The target is shikimate kinase from Verrucomicrobiae.

Target sequence: MAQATAAENASDTPPNQGRRRNLVLIGFMGTGKSSVGRRVAESLGFQFVDTDQMVIKYAGKSIAQIFADEGEERFRELETEALRRCTLADGQVIATGGGIVTQPRNHGLLQLAGHVVWLTAKPDTVLDRVSRNHDRPLLQTDDPLATIRDLYASRVELYRACAAEEIDTTNLSLEETAHGLSESARIALG

Starting nanobody (VHH), numbered sequentially along the chain: QVQLQESGGGLVQAGGSLRLSCTYSGQTSSIFMIGWFRQAPGKERETVATITFSTGRTNYADAVKGRFTISRDNAKDTVYLEMNSLKPEDTAVYYCASMPKYVDSLEFYNWGQGTQVTVSS

In silico complex, binder last:
């Protein structure tokens, strides 16, 4: 049996560095990456994956615990490895953590992983969405919107630089966002 | 990792003043924000004040606004909570905690051990 023929036909190892047929979602918290991503994956017949959940699974502990025990550098390594694993397959909707764009080494991996779409929303809409289901310490202070604006400002140009497409979710329902994103993905992934 | 250590707690008379210190070390470039929190016996922990590292912006809970001041001394790697006009209801264990830049959660992941503040009438 020819070993070279078997390696050339392996489906779990792509033969080149071309862009994968995946949809990649980047964006700030409260823009619906996970909920929209799951809905879009169902519509396309794709697998839904979430890089933060991959990190949690690989580490066997929460992200908070990784920071406490091992620090930020270890989290960054695990996040990059999760993203790298996503570049090995097609047919995925990949939700990413809101800070994945802050690491330059992830920028090339995002491009290789698929069609990158930035889900955005205005900061006051983000505040509304994150405050509905949680009693967060930030909400107990006098200007949580200013804090969200500060965090958003530190990332916005990085999202813009990594994205092939931007969808503003401020005035869209989950269903409206998922429908629009599904249509965009069908066009982009052909 | 980020490490935080509180100091400066103690017993003080109502109307008095006290300054708490939160010294931070380790991977401090990863800090987005430090907050002061307090927990009185039998009550849930509550936010007292926050300071955003990149902008210096400060925020306060209503109960302490105008009486407490949070500040940062970058040269000493220390965040202060200056507490004036103290009331018996300010009695609590005070904690500092940090929120990271790079994780999309709005949560405080690293916590100090706490320092007791007791305000007597």
């Amino acid at each position: 049996m020819a070993q070279a023929t078997a390696a050339e036909n392996a489906s779990d190892t792509p033969p080149n560095q071309g862009r994968r047929r995946n949809l990649v979602l980047i964006g700030f918290m409260g823009t619906g990456k996970s909920s929209v991503g799951r809905r879009v994956a169902e519509s396309l017949g794709f697998q839904f994956v979430d890089t933060d959940q991959m990190v949690i699974k690989y580490a066997g502990k929460s992200i908070a615990q990784i920071f406490a025990d091992e620090g930020e550098e270890r989290f960054r390594e695990l996040e990059t490895e999760a993203l790298r694993r996503c570049t090995l397959a097609d047919g995925q909707v990949i939700a990413t953590g809101g800070g994945i764009v802050t690491q330059p080494r992830n920028h090339g991996l995002l491009q290789l992983a698929g069609h990158v779409v930035w889900l955005t929303a205005k900061p006051d809409t983000v505040l509304d969405r994150v405050s509905r289901n949680h009693d967060r310490p930030l909400l107990q202070t006098d200007d949580p919107l200013a804090t969200i604006r500060d965090l958003y400002a530190s990332r916005v140009e990085l999202y813009r630089a990594c994205a092939a497409e931007e969808i503003d979710t401020t005035n869209l329902s989950l269903e409206e966002t998922a429908h629009g994103l599904s249509e965009s993905a069908r066009i982009a992934l052909g | 990792q980020v490490q935080l250590q509180e100091s400066g707690g103690g017993l003080v008379q109502a109307g008095g003043s006290l300054r708490l210190s939160c010294t931070y070390s380790g991977q401090t470039s990863s800090i987005f924000m430090i907050g002061w929190f307090r927990q009185a016996p039998g009550k849930e922990r509550e936010t007292v004040a926050t300071i955003t590292f990149s902008t210096g912006r400060t925020n306060y809970a209503d109960a302490v606004k105008g009486r407490f001041t949070i500040s940062r001394d970058n040269a000493k790697d220390t965040v202060y909570l200056e507490m004036n006009s103290l009331k018996p209801e300010d009695t609590a264990v005070y904690y500092c905690a940090s929120m990271p830049k790079y994780v999309d959660s709005l949560e405080f992941y690293n916590w100090g051990q706490g320092t007791q503040v007791t305000v007597s009438s």

All structures here are computed, and every effect on binding is inferred from those models rather than measured.

Trial 1 mutates binder Arg57 to Pro and Asp104 to Glu, and the variant is predicted to be a poorer binder. In CDR2, proline cannot keep arginine's salt bridge to target Asp150. In CDR3, Glu104 trades a salt bridge with target Arg155 for one with Lys33, leaves Phe28 and approaches the like-charged Asp52. The starting design remains the parent.

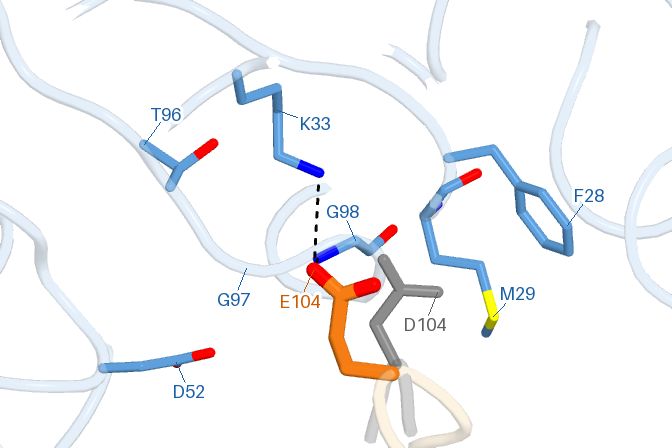
Asp104 to Glu near target Phe28, Met29, Lys33 and Asp52, with the old side chain gray, the new one orange and target residues blue. Each close-up shows one of several predicted models, with close polar atoms joined by dashes; some don't hold up in repeat predictions, and the text doesn't count them.

Trial 2 mutates Tyr102 to Ser and Phe108 to Pro in CDR3, which on this prediction makes binding stronger. Tyrosine lies against target Arg76 and Thr102, whereas the small serine hydrogen-bonds to Glu72. Pro108 retains target Pro137 and adds Leu138, and binder Leu106 gains a backbone hydrogen bond with that leucine. Proline may steady the loop, though neither mutation is tested alone. Both are carried forward.

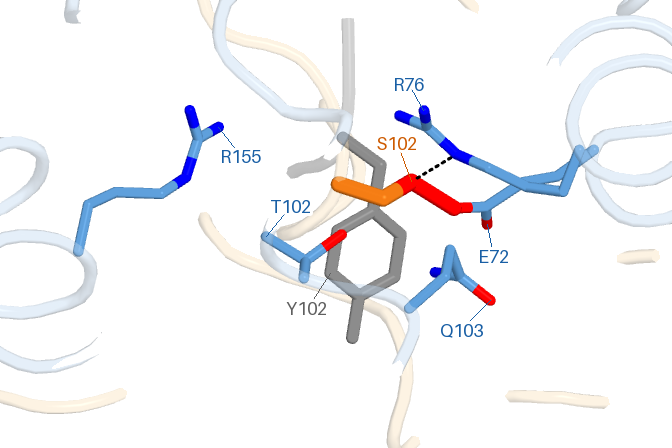
Tyr102 to Ser near target Glu72, Arg76 and Thr102.

Trial 3 mutates Ser105 to Tyr and Pro108 to Ser, sharply reducing predicted binding. Tyr105 reaches target Asp52 and Ile63 but gives up a backbone hydrogen bond to Arg136. Ser108 moves from target Pro137 and Leu138 to Phe67, and binder Leu106 loses its backbone bond. CDR3 appears to pull away from the target's 136–138 stretch.

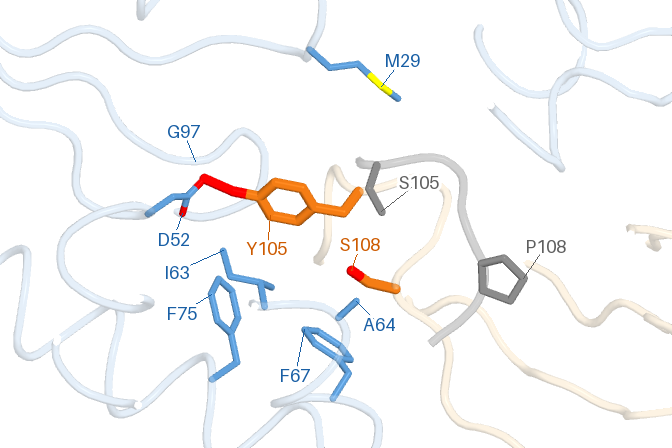
Ser105 to Tyr and Pro108 to Ser near target Asp52, Ile63 and Phe67.

Trial 4 mutates Ser30 to Asn and Ser102 to Arg, giving a binder modelled as severely compromised. Asn30 in CDR1 gains contact with target Glu72 and a hydrogen bond to Arg76. Arg102, however, loses the bond to Glu72 and only grazes Gly99 and Arg155. Backbone bonds from binder Val103 and Leu106 also disappear, suggesting that a long cation fits poorly among the target's arginines.

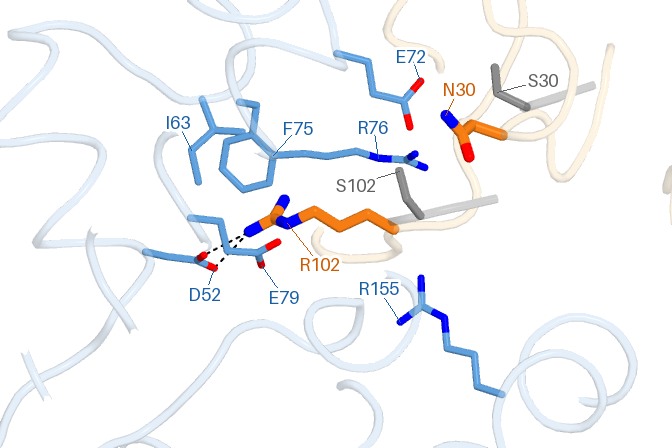
Ser30 to Asn and Ser102 to Arg near target Glu72, Arg76 and Arg155.

Trial 5 mutates Thr52 to Arg and Asn59 to Gln in CDR2, and binding is expected to be weaker. Arg52 adds a salt bridge to threonine's contact with target Asp150, and Gln59, like asparagine, hydrogen-bonds to Thr147, while adding a bond to Thr141. Binder Thr55 loses its hold on Asp150, so the new bonds may simply displace useful ones.

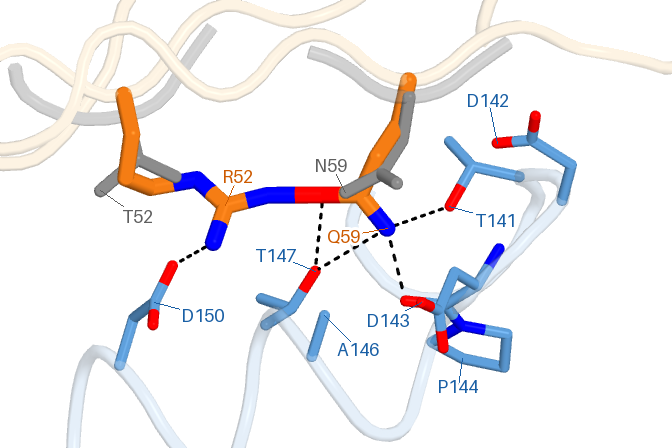
Thr52 to Arg and Asn59 to Gln near target Thr141, Thr147 and Asp150.

Trial 6 mutates Phe32 to Ile and Thr55 to Phe, and predicted binding falls steeply. In the parent, Phe32 of CDR1 rests against target Asp150 and Leu151, and Thr55 hydrogen-bonds to Asp150. Phenylalanine has no hydroxyl to offer that carboxylate, but the variant cannot be placed reliably, so the cause is uncertain.

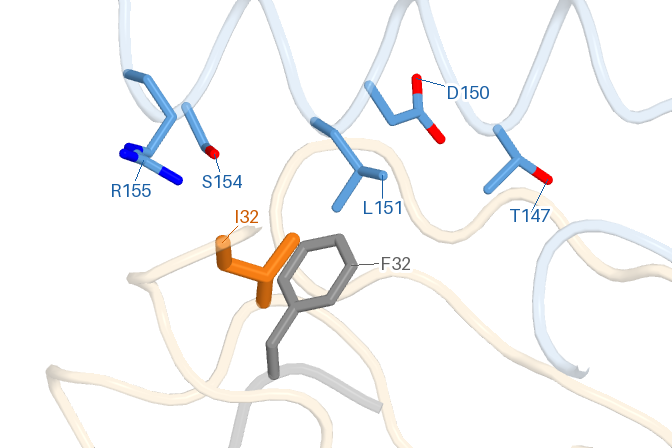
Phe32 to Ile near target Thr147, Asp150 and Leu151.

Trial 7 mutates Ser102 back to Tyr and Asp104 to Glu, yielding a poorer predicted binder. Tyr102 returns to target Arg76 and Thr102 at the cost of the Glu72 bond. Glu104 forms a salt bridge with target Arg155 but leaves Phe28, Met29 and Gly98. The shorter aspartate seems to fit that site better.

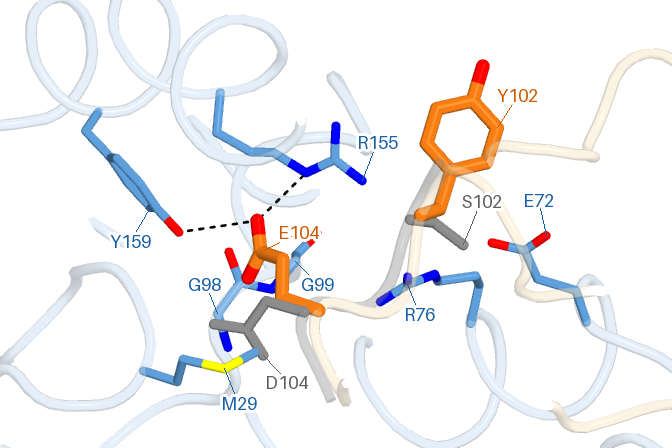
Ser102 to Tyr and Asp104 to Glu near target Met29, Glu72, Arg76 and Arg155.

Trial 8 mutates Arg57 to Trp and Asp104 to Asn, which the models suggest would make binding much weaker. No dependable binding geometry emerges. Both mutations remove a charge, one that pairs with target Asp150 and one whose residue hydrogen-bonds to the Met29 backbone, and either loss could matter.

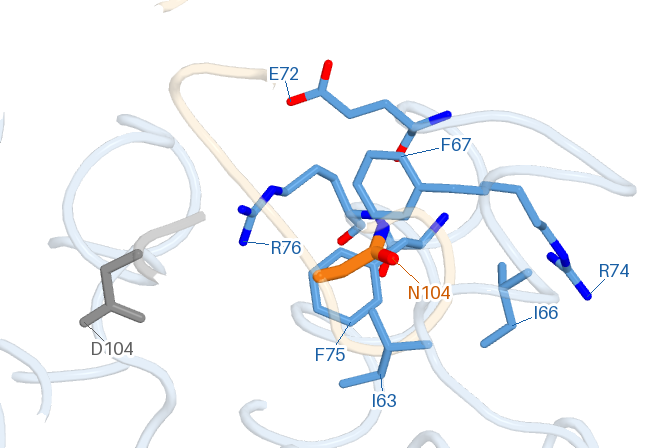
Asp104 to Asn, with the variant laid onto the parent's pose and target Ile63, Phe67, Glu72 and Phe75 drawn.

Trial 9 mutates Phe32 to His and Arg57 to Ala, greatly reducing predicted binding. Histidine is more polar than the ring it replaces beside target Leu151, and alanine cannot form a salt bridge with Asp150. The variant has no trustworthy placement, so these explanations are tentative.

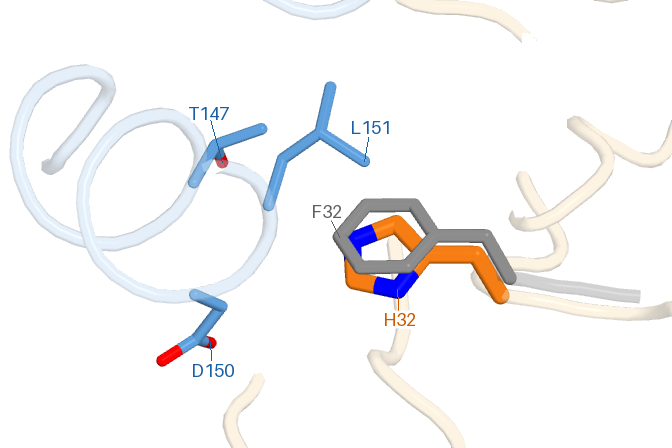
Phe32 to His near target Thr147, Asp150 and Leu151.

Trial 10 mutates Ser30 to Ala and Tyr109 to Glu, and the variant is modelled as a compromised binder. Ser30 only brushes target Glu72, and alanine makes no lasting contact. Tyr109 in CDR3 covers target Ile63 and Phe67, while glutamate keeps only Phe67. A carboxylate is probably a poor cover for this hydrophobic patch.

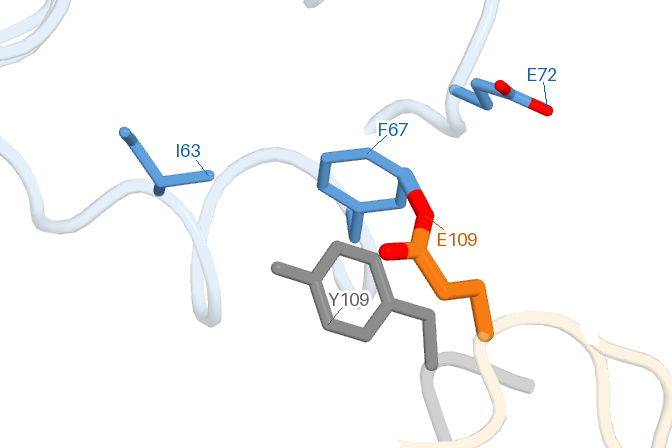
Tyr109 to Glu near target Ile63, Phe67 and Glu72.

Trial 11 mutates Phe32 to Gln and Leu106 to Asn, and on this prediction binding is much weaker. Gln32 keeps target Leu151 but loses Asp150. Leu106 sits among target Met29, Arg136, Leu139, Ile148 and Leu151. Asparagine preserves the backbone bond with Leu138 but no longer reaches Ile148 or Leu151, and its amide likely suits this greasy pocket badly.

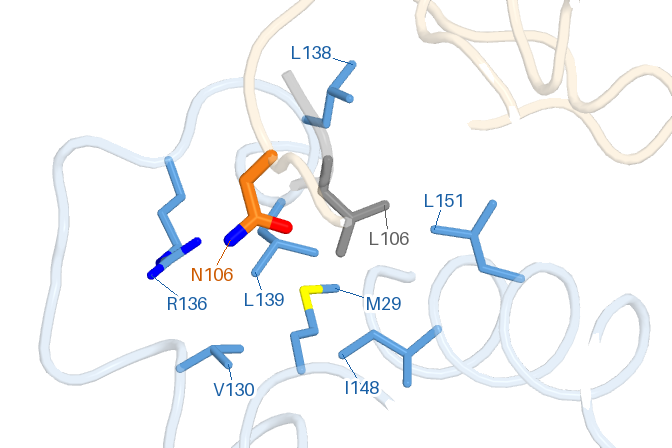
Leu106 to Asn near target Met29, Leu139, Ile148 and Leu151.

Trial 12 mutates Ser102 to Ala and Leu106 to Ile, which lowers predicted binding. Without a hydroxyl, Ala102 cannot hydrogen-bond to target Glu72. Ile106 gains target Val130 but loses Ile148, Leu151 and the backbone bond with Leu138. Shape may therefore matter in this pocket as well as hydrophobicity.

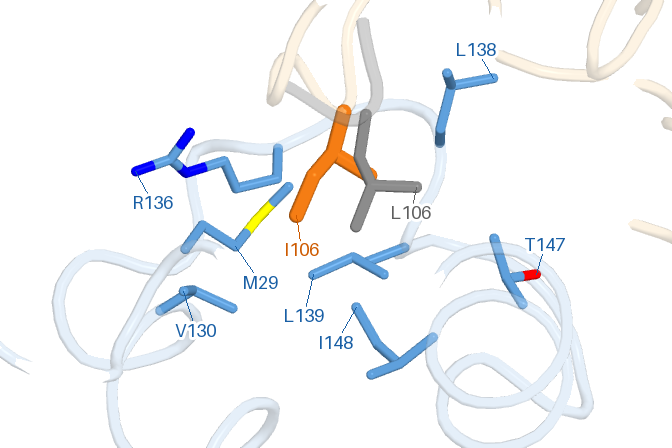
Leu106 to Ile near target Val130, Leu138 and Ile148.

Trial 13 mutates Phe32 to Val and Thr50 to Val, producing an improved binder in the models. Val32 leaves target Asp150 and only skims Leu151, so the aromatic ring is dispensable here. In CDR2, Thr50 hardly reaches target Leu138 and Thr141, whereas Val50 nestles against both, plausibly because a methyl suits the leucine better than a hydroxyl. Binder Ser30, Asn59 and Lys101 gain hydrogen bonds to target Arg76, Asp142 and Thr102, respectively. The credit cannot be divided, and this variant becomes the parent.

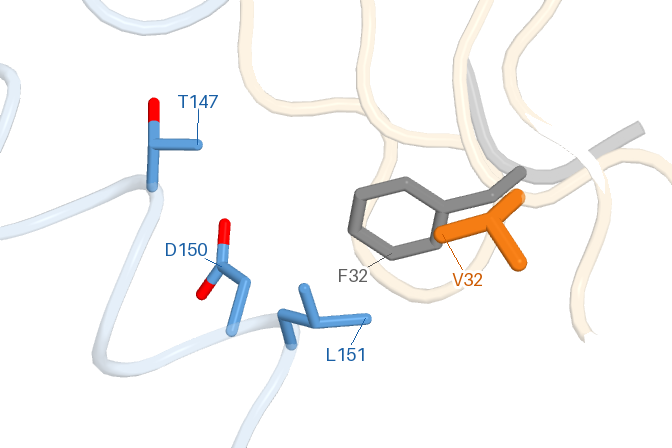
Phe32 to Val near target Thr147, Asp150 and Leu151.

Trial 14 mutates Val50 to Met and Lys101 to Gln, which is expected to weaken binding. Met50 keeps valine's partners and adds target Pro137, but binder Met33 loses target Leu138, perhaps through crowding. Gln101 keeps the backbone bond to target Arg155 and drops the one to Thr102. Binder Ser30 also lets go of target Arg76.

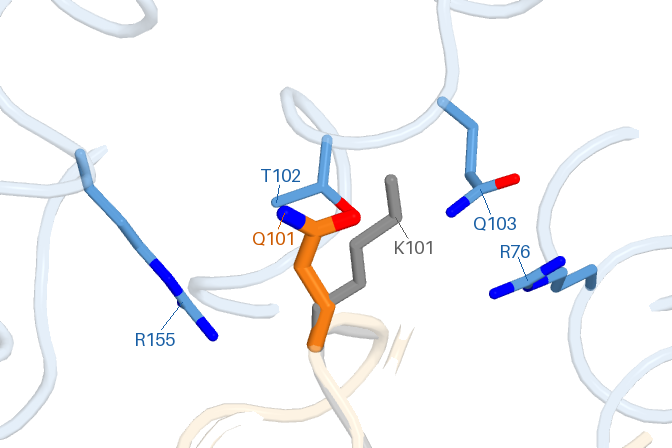
Lys101 to Gln near target Arg76, Thr102 and Arg155.

Trial 15 mutates Asp104 to Ile and Leu106 to Ala, cutting predicted binding drastically. The models settle on no credible complex. Isoleucine cannot mimic aspartate's hydrogen bond to the target Met29 backbone, and alanine would leave leucine's pocket largely empty, so CDR3 probably loses its anchoring.

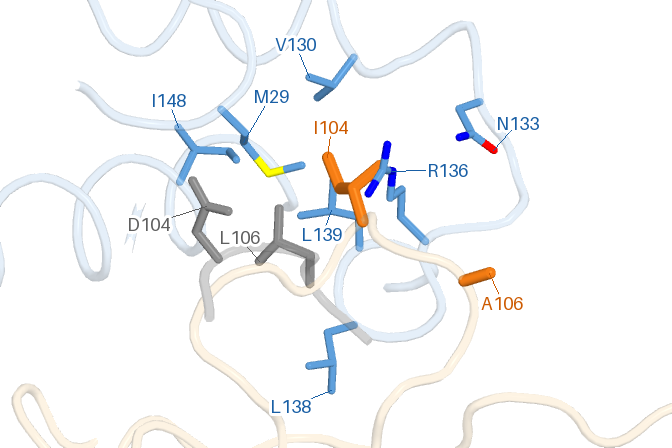
Asp104 to Ile and Leu106 to Ala, laid onto the parent's pose near target Met29, Arg136 and Leu139.

Trial 16 mutates Ser102 to Tyr and Val103 to Asn, and the variant is predicted to be a far poorer binder. Tyr102 swaps target Glu72 and Phe75 for Arg76. Asn103 loses valine's contact with target Phe67, and the backbone bond to Arg155 shifts to binder residue 102. A polar residue seems ill suited to that aromatic surface.

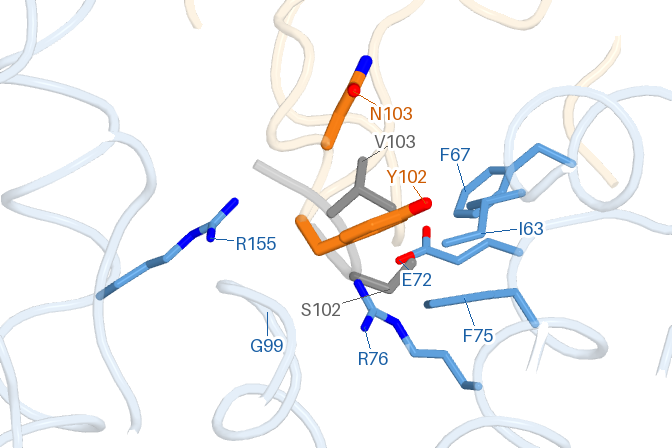
Ser102 to Tyr and Val103 to Asn near target Phe67, Glu72, Phe75 and Arg76.

The best design comes from trial 13 and carries Phe32 to Val, Thr50 to Val, Tyr102 to Ser and Phe108 to Pro. Its interface is modelled with confidence, and its predicted binding is far better than that of the starting nanobody.

Final sequence: QVQLQESGGGLVQAGGSLRLSCTYSGQTSSIVMIGWFRQAPGKERETVAVITFSTGRTNYADAVKGRFTISRDNAKDTVYLEMNSLKPEDTAVYYCASMPKSVDSLEPYNWGQGTQVTVSS

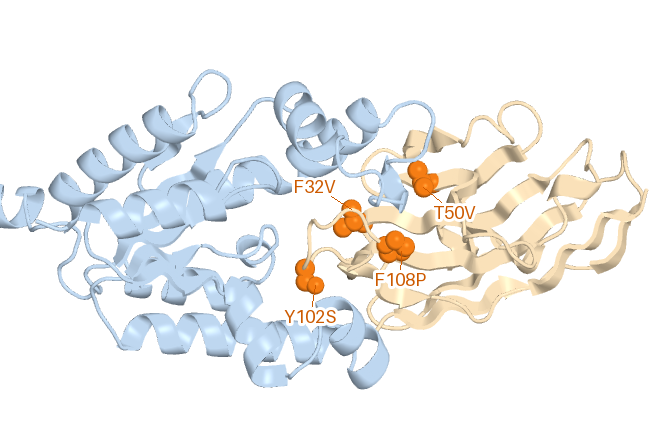
The final complex, with the target pale blue, the binder pale orange and the side chains that differ from the start as orange spheres.

Although mutations are only tested in pairs, the predictions favor a consistent CDR3. It has a small hydroxyl at 102 for target Glu72, aspartate at 104 for the Met29 backbone, and leucine at 106 in the pocket lined by Met29, Leu139 and Leu151. Binder Ser105, Leu106 and Pro108 hold the target's 136–138 stretch, while Val103 and Tyr109 give nonpolar cover to Phe67.

In CDR2, the predictions favor a compact hydrophobe at 50 against target Leu138, with binder Thr55 and Arg57 supplying a hydroxyl and a positive charge to target Asp150. Position 32 can be small, at least alongside Val50. The changes to avoid, on these models, are bulk at 102 or 105, polar side chains at 103 or 106, an acid at 109, and replacement of Arg57 or Asp104, even when the newcomer makes a salt bridge of its own.